# Mutating a minibinder against a Bacteroidales lipoprotein

The target was a beta-barrel fold lipoprotein from Bacteroidales, or possibly one domain of it.

Target sequence: MKKIKLHLFALCATLVLVSCGGSNDDPVFNNTSAVYKVVLEASGDDYTAEAIIINPDNVSIIDETSNTDLKQSSVTEYFSGRKVYITSKEVKVISAQGIILSKSKSGAILKMTVYQDGKEVYQNTVSVPDSENNTKSIQYTNIKN

Starting binder sequence: MRSLFDFLEIRRDNLKKRLRLFFLTFNGGGATDRTKSKFRALFKKLKDLSPQLLKARSDDKDD

The two are predicted to dock like this:
């Protein structure tokens, strides 16, 4: 076991966290497991929109809009209008991206809303201006640094 | 050589796979600030690649 020497003596692995009230940069990641819902809403006269949902926990994603279990933990789909994705179980990590490209001079709008166990934790809206083939994207992840 | 769209699609799929490989690290609760930063950097690469994919898909659709 070569890694034991490296504990660097555990500068690293050692649990600083024991000193409660340690608000220094806590080195240990510990997300709460939760069911996540991602709502994407696209609008415009002529656009292409894409949703990407990834959870490293290997938990399948349900398309709640059609009530369909996609049987994948990593989803890439083109869509129009409103799409709702929800994790089939609690996950520790979720990453979501929406992207929209306008083919119309009137532009397009994309909105993303994320819920954690039914509570809104993120919302953002982007607007693609009046120029063809222009794109905007929104990303959300519960991995905070 | 295949179309630009096919090439970019392979790159996107590889990024998605790399993002999923963080499963054990995060699920185990031992991720460091460095590990979280690496994940976010990969996710940003996916953000930067996706517009190119949409544009390439649009260009690759011939009549």
């Amino acid at each position: 076991m070569k890694k034991i020497k490296l504990h660097l003596f555990a500068l690293c692995a050692t649990l600083v966290l024991v000193s409660c009230g340690g608000s220094n940069d806590d080195p240990v990641f510990n997300n709460t497991s939760a069911v996540y819902k991602v709502v994407l809403e696209a609008s415009g006269d002529d656009y292409t929109a894409e949703a990407i949902i990834i959870n490293p926990d290997n938990v399948s994603i349900i398309d709640e809009t059609s009530n369909t279990d996609l049987k994948q933990s990593s989803v890439t789909e083109y869509f129009s209008g409103r799409k709702v994705y929800i994790t089939s179980k609690e996950v520790k990590v979720i990453s979501a991206q929406g992207i929209i490209l306008s083919k119309s001079k009137s532009g397009a709008i994309l909105k993303m809303t994320v819920y954690q166990d039914g509570k809104e934790v993120y919302q953002n809206t982007v607007s693609v201006p009046d120029s063809e083939n222009n794109t905007k994207s929104i990303q959300y992840t519960n991995i905070k640094n | 050589m295949r179309s630009l769209f096919d090439f970019l699609e392979i790159r996107r799929d590889n990024l998605k796979k790399r993002l999923r490989l963080f499963f054990l690290t995060f699920n185990g609760g031992g991720a460091t600030d460095r590990t979280k930063s690496k994940f976010r950097a990969l996710f940003k690469k996916l953000k930067d690649l996706s517009p190119q994919l949409l544009k390439a898909r649009s260009d690759d659709k011939d009549d």

Every structure and outcome here came from computational prediction, not from laboratory measurement.

## 1. Binder positions 27 and 58

The first mutant combined N to V at position 27 with S to A at position 58, and modeling suggested looser binding than the starting baseline. Binder N27, in helix 1, had only grazed target D57 and K92, as had S58, in helix 2, with target K103 and N133. The mutant could not be placed reliably on the target, and such faint contacts did not explain why. Neither mutation was kept.

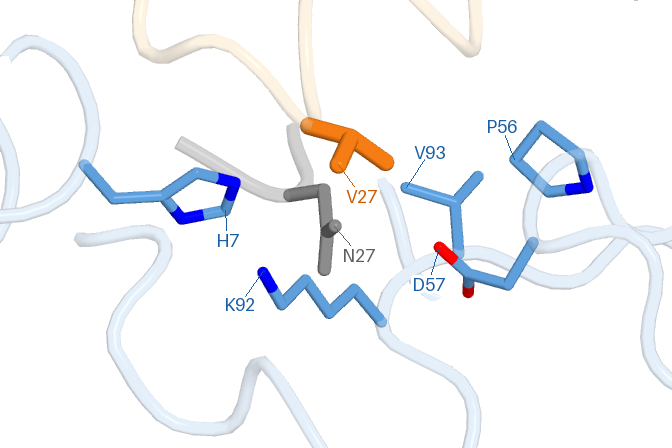
N to V at binder position 27, with the old side chain gray, the new one orange, and target residues including P56, D57, K92 and V93 blue. Only one of the repeated predictions is pictured each time, with dashes for its possible hydrogen bonds; only those that persist from model to model count as bonds in the text.

## 2. Binder position 20

Following R to I at position 20, the complex showed impaired predicted binding. From helix 1, binder R20 had hydrogen-bonded to target N58 and S73. An isoleucine side chain cannot make such bonds, which may be why no dependable binding arrangement emerged. The baseline kept its arginine.

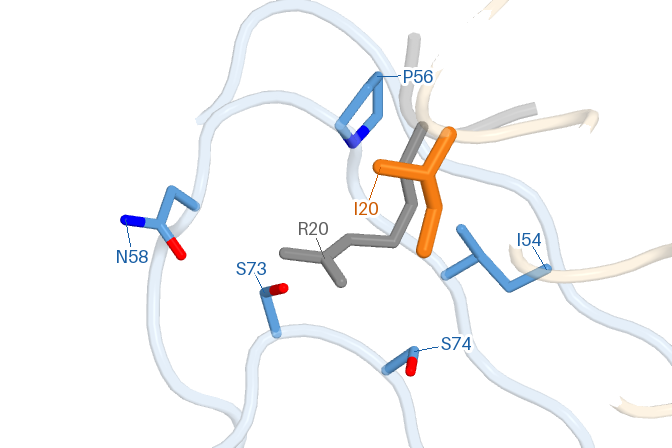
R to I at binder position 20, with target I54, P56, N58, S73 and S74.

## 3. Binder positions 39 and 54

For F to Q at position 39 together with L to I at position 54, the predicted binding outlook was strongly negative. Both sites lay in helix 2, where F39 had rested on target I143 and L54 against target T48, E50, I99, I100 and L101. Glutamine replaced a hydrophobic ring with a polar amide, while isoleucine mainly changed the branching. The former seemed the harsher change, but the pairing and the uncertain structure prevented assigning blame. The mutant was discarded.

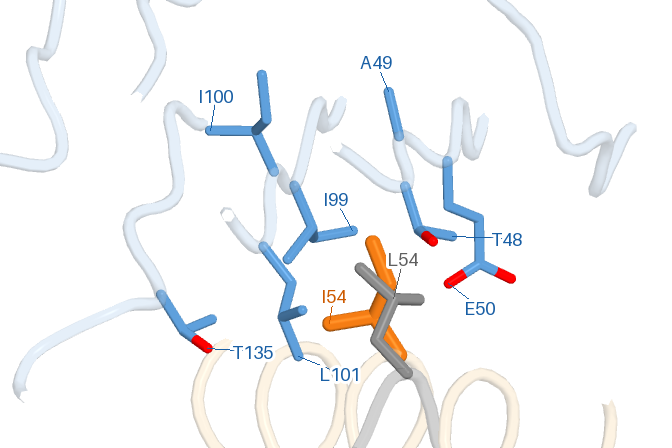
L to I at binder position 54, with target residues including T48, E50, I99, I100 and L101.

## 4. Binder positions 12 and 16

With R to Q at position 12 and K to H at position 16, the binder's modeled hold loosened sharply. In helix 1, R12 had formed a salt bridge with target E50, while K16 lay against target I54 and hydrogen-bonded to S74 and T76. The mutant's placement was unresolved. Shorter, largely uncharged side chains plausibly served these polar partners less well, although the two effects could not be separated. The baseline stood.

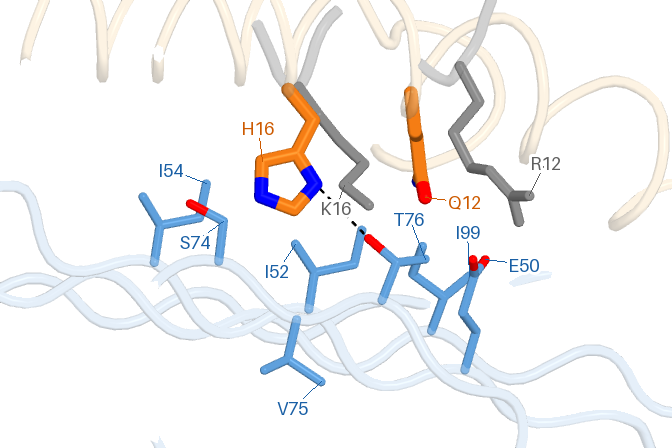
R to Q at binder position 12 and K to H at position 16, with target residues including E50, I54, S74 and T76.

## 5. Binder position 36

When K to Y at position 36 was introduced into the baseline, predicted binding declined steeply. Binder K36, early in helix 2, had leaned on target F29 and I143. Tyrosine exchanged a flexible, charged chain for a rigid ring, but no trustworthy complex showed where that ring went. The contacts left the loss in this sequence unexplained, and lysine stayed.

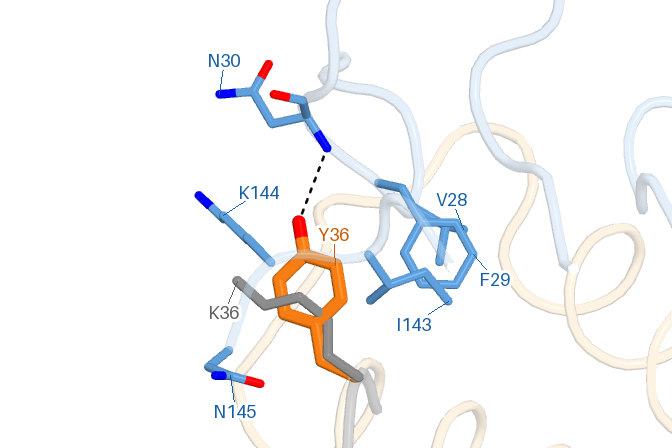
K to Y at binder position 36, with target residues including F29, I143, K144 and N145.

## 6. Binder positions 29 and 39

Modeling suggested that G to R at position 29 plus F to M at position 39 loosened binding relative to the baseline. Binder G29, in the loop between the helices, had just brushed target V28, and binder F39 had covered target I143. No convincing fit was found for the mutant. Losing glycine may have restricted the loop, or methionine may have been a poor substitute for a flat ring. Both mutations were dropped.

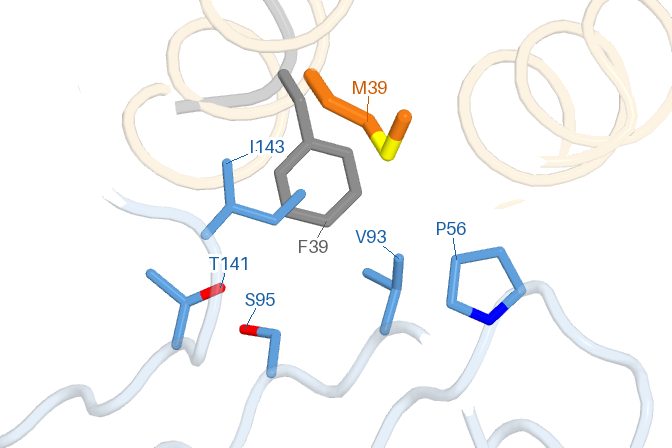
F to M at binder position 39, with target residues including S95, T141 and I143.

## 7. Binder position 46

Following L to H at position 46, computed binding was severely impaired. Binder L46, midway along helix 2, had made a hydrophobic contact with I52 on a target strand. The more polar histidine ring probably suited that surface poorly, though the mutant's structure was too uncertain to show its contacts. Leucine was retained.

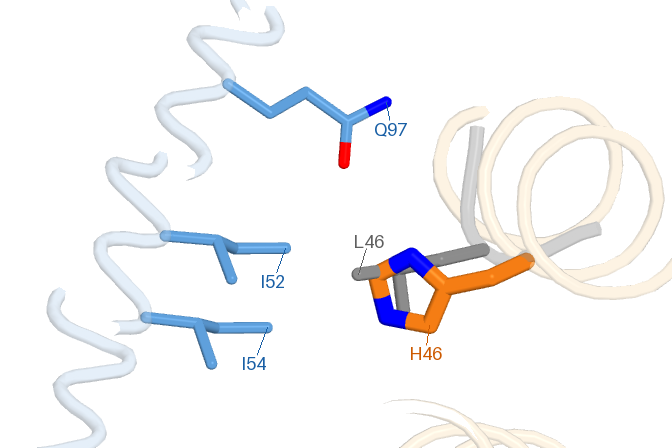
L to H at binder position 46, with target I52, I54 and Q97.

## 8. Binder positions 24 and 54

For L to R at position 24 with L to I at position 54, the predicted binding outlook was positive. Binder L24, in helix 1, had lacked a consistent partner, whereas R24 formed a salt bridge with D57 in a target loop. Binder I54 kept leucine's contacts with target T48, I99 and L101, but not E50 or I100.

Elsewhere, binder R20 also paired with target D57, binder F23 reached target I94 and binder F39 reached target T141, while binder P51 left target T135. Charge pairing around D57 was a plausible source of the gain, but neither mutation was tested alone here. Both entered the baseline.

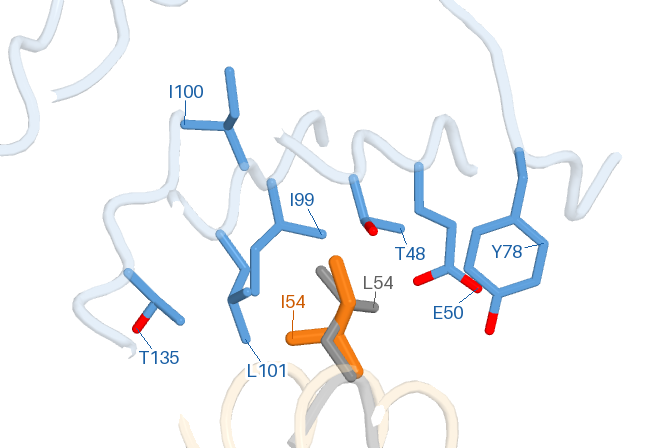
L to I at binder position 54, with target residues including T48, I99 and L101.

## 9. Binder positions 23 and 30

With F to L at position 23 and G to T at position 30, the binder's predicted hold became far looser. In helix 1, F23 had nestled among target I54, N55, P56, V93, I94 and I143, while binder G30 had no lasting contact. The mutant found no well-defined position on the target. Leucine may have underfilled the ring's site, and threonine may have strained the binder's loop. Neither was carried forward.

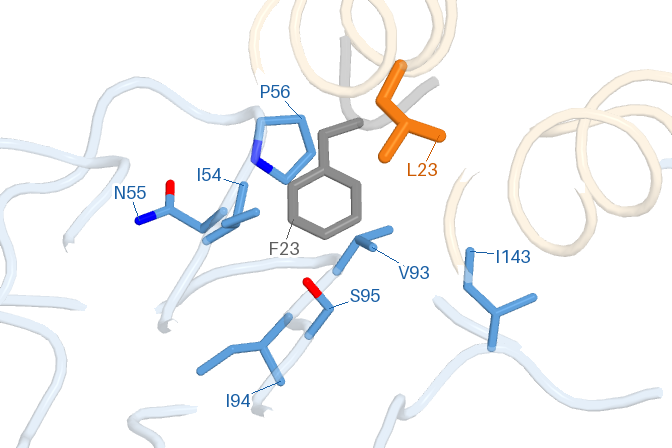
F to L at binder position 23, with target residues including I54, P56, V93, I94 and I143.

## 10. Binder positions 27 and 51

When N to V at position 27 and P to E at position 51 were introduced, predicted binding improved. Binder N27 had lain against target P56 in the baseline, and V27 instead met target V93, a hydrophobic match. Binder P51 had touched target I99, whereas E51 lay along target T135 and hydrogen-bonded to S137. Binder K47 and S58 gained contacts with target S137 and L101, respectively, and binder F26 lost target V93.

Removing proline may also have steadied helix 2. Valine had appeared in the rejected mutant 1, so its own contribution remained unclear. The pair became part of the baseline.

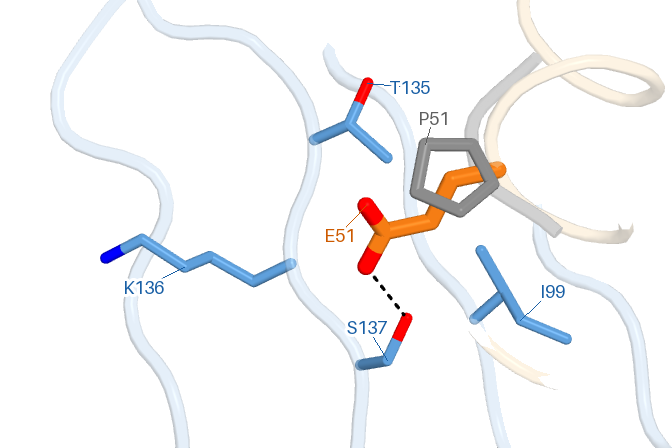
P to E at binder position 51, with target I99, T135, K136 and S137.

## 11. Binder position 36

The modeled complex suggested that K to Y at position 36, made on the updated baseline, tightened binding. Binder K36 had by then been hydrogen-bonding to the backbone of target K144. Y36 spread across target P27, I143, K144 and N145, its broad ring apparently suiting these loop residues. Binder T32 and D33 gained contacts with target D26 and P27, respectively. Target Q97 lost its hydrogen bond with binder S50 but gained a backbone hydrogen bond with binder F43.

The same mutation had fared very badly in mutant 5, so its benefit seemed to depend on the intervening changes. This time it was kept.

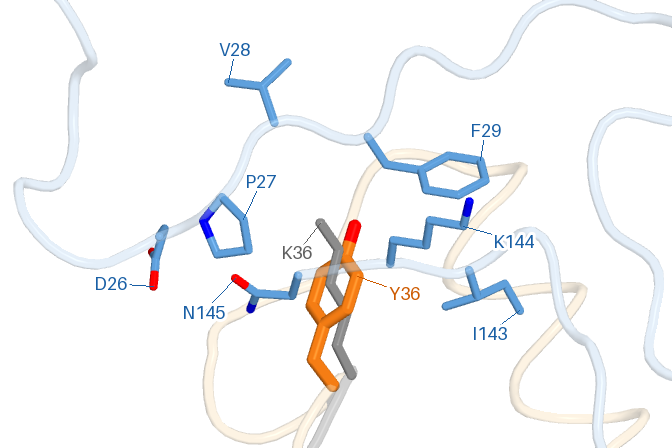
K to Y at binder position 36, with target residues including D26, P27, I143, K144 and N145.

## 12. Binder position 43

Following F to M at position 43, the complex showed greatly impaired predicted binding. From helix 2, F43 had spanned target strand residues S95, Q97, Q139, Y140 and T141. M43 held on only to Q139, through packing and a backbone hydrogen bond. Binder R20 also lost its salt bridge to target D57, and binder F23 drew away from target N55. The flat ring therefore seemed to help seat both helices, and it stayed in the baseline.

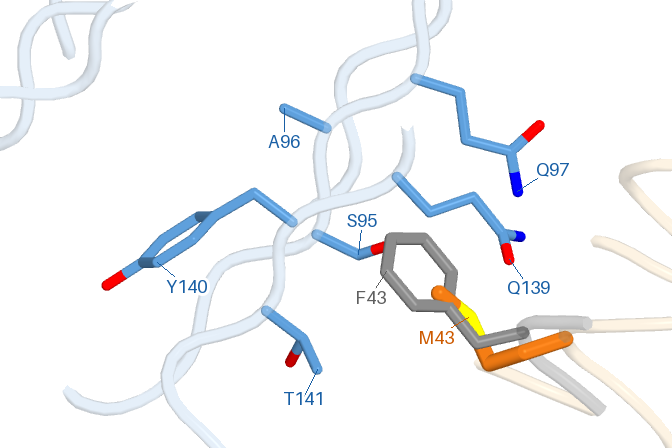
F to M at binder position 43, with target residues including S95, Q97, Q139, Y140 and T141.

## 13. Binder positions 39 and 44

For F to Q at position 39 alongside K to D at position 44, the computed binding outlook was strongly negative. Binder F39 had sat against target T141 and I143, while K44, also in helix 2, had only skimmed target Q139. No reliable complex was obtained. Lost hydrophobic packing was a likely cause, although the charge reversal could have contributed. The baseline was unchanged.

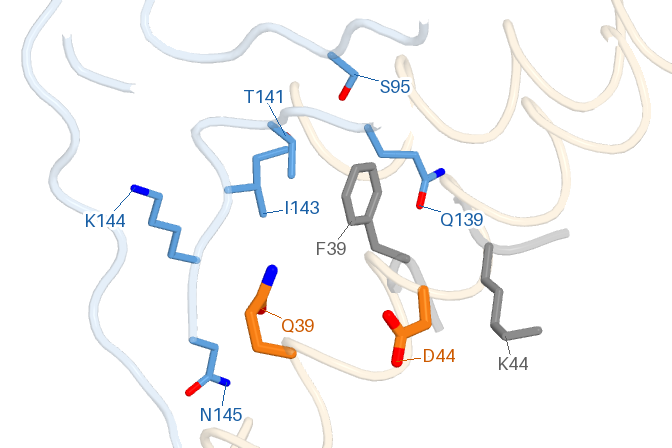
F to Q at binder position 39 and K to D at position 44, overlaid on the baseline's pose, with target residues including Q139, T141 and I143.

## 14. Binder position 39

With F to Q at position 39 alone, the binder's predicted hold loosened drastically. Its placement was again uncertain, so this mutation was damaging even without a change at position 44. A polar amide probably could not replace the ring against target T141 and I143, consistent with the poor showing of every mutant that removed F39. Phenylalanine remained.

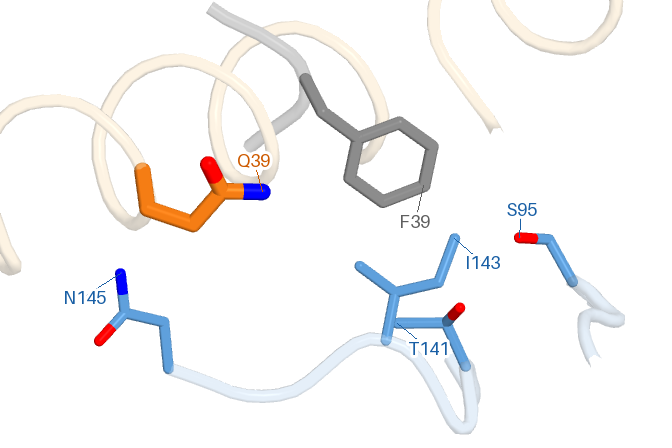
F to Q at binder position 39, overlaid on the baseline's pose, with target S95, T141, I143 and N145.

## 15. Binder position 23

When F to L at position 23 was introduced by itself, predicted binding declined sharply. Binder L23 still touched target P56 and V93 but no longer reached I54, N55, I94 or I143. Binder K16 lost its hydrogen bond to target S74, and binder R20 its salt bridge to target D57, although binder R24 gained a hydrogen bond to the backbone of target P56. Hydrophobicity alone appeared insufficient at a site that suited the ring's size and shape. The mutation was rejected.

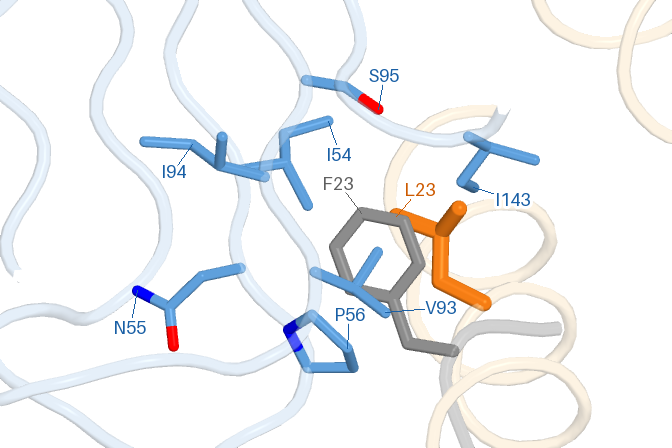
F to L at binder position 23, with target residues including I54, N55, P56, V93, I94 and I143.

## 16. Binder position 24

The modeled complex suggested that R to N at position 24 loosened binding compared with the baseline. The salt bridge to target D57 vanished, and the shorter, neutral asparagine found no regular partner. Binder R40 gained contacts with target I143 and N145, but binder K16, R20 and T32 lost contacts with target I54, N55 and D26, respectively. The result supported a role for positive charge within reach of D57, and R24 was retained.

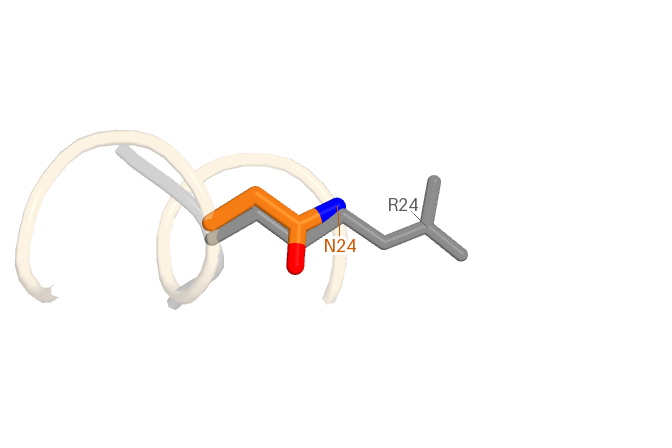
R to N at binder position 24, with the old binder overlaid on the new pose and no target residue near enough to draw.

## 17. Binder positions 23 and 43

Following F to L at position 23 and F to M at position 43, predicted binding was impaired. As in the single mutants, L23 kept only target P56 and V93, and M43 only target Q139. Binder R20 again lost its salt bridge to target D57, though it gained a hydrogen bond to target N58. The decline was smaller than for either mutation alone, which the contacts did not clearly explain. The baseline kept both rings.

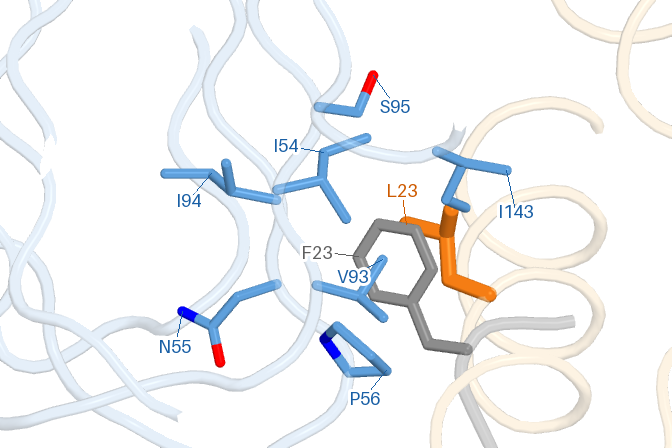
F to L at binder position 23 in the double mutant, with target residues including I54, P56, V93 and I143.

## The final design

Mutant 11 was the best design overall, with a confidently modeled interface and far better predicted binding than the start. It carried L to R at position 24, N to V at position 27, K to Y at position 36, P to E at position 51 and L to I at position 54.

Final binder sequence: MRSLFDFLEIRRDNLKKRLRLFFRTFVGGGATDRTYSKFRALFKKLKDLSEQLIKARSDDKDD

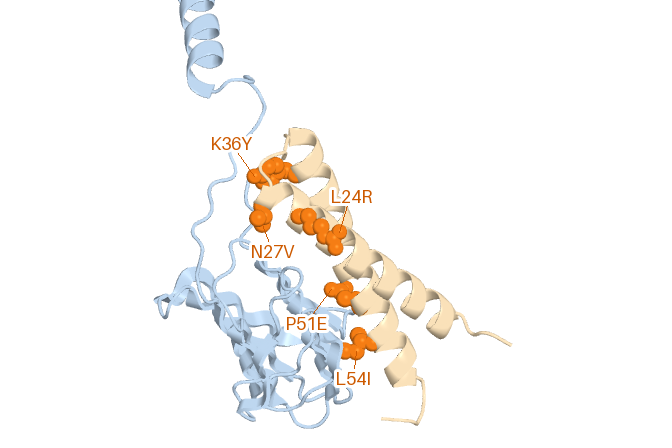
The whole final complex, with the target pale blue, the binder pale orange and the side chains that differ from the start as orange spheres.

## What the predictions favored for this target

The predictions favored an aromatic center: binder F23 among target I54, P56, V93 and I94, binder F39 on target T141 and I143, and binder F43 across the target strands bearing Q97 and Q139. Binder Y36 extended this surface onto the target's loops, but helped only after other mutations were in place. Farther along helix 2, leucine was preferred to histidine at position 46, and an aliphatic side chain at position 54 met target I99 and L101.

On helix 1, long, positively charged side chains were favored: R20 and R24 near target D57 and, tested only together, R12 at target E50 and K16 at target S74 and T76. Binder V27 and E51 helped as a pair, supplying a hydrophobic partner for target V93 and a hydrogen bond to target S137.

The changes to avoid, by these predictions, were replacing the central phenylalanines, even with other hydrophobic residues, putting polar groups at positions 39 or 46, and removing the positive charges that faced the target from helix 1.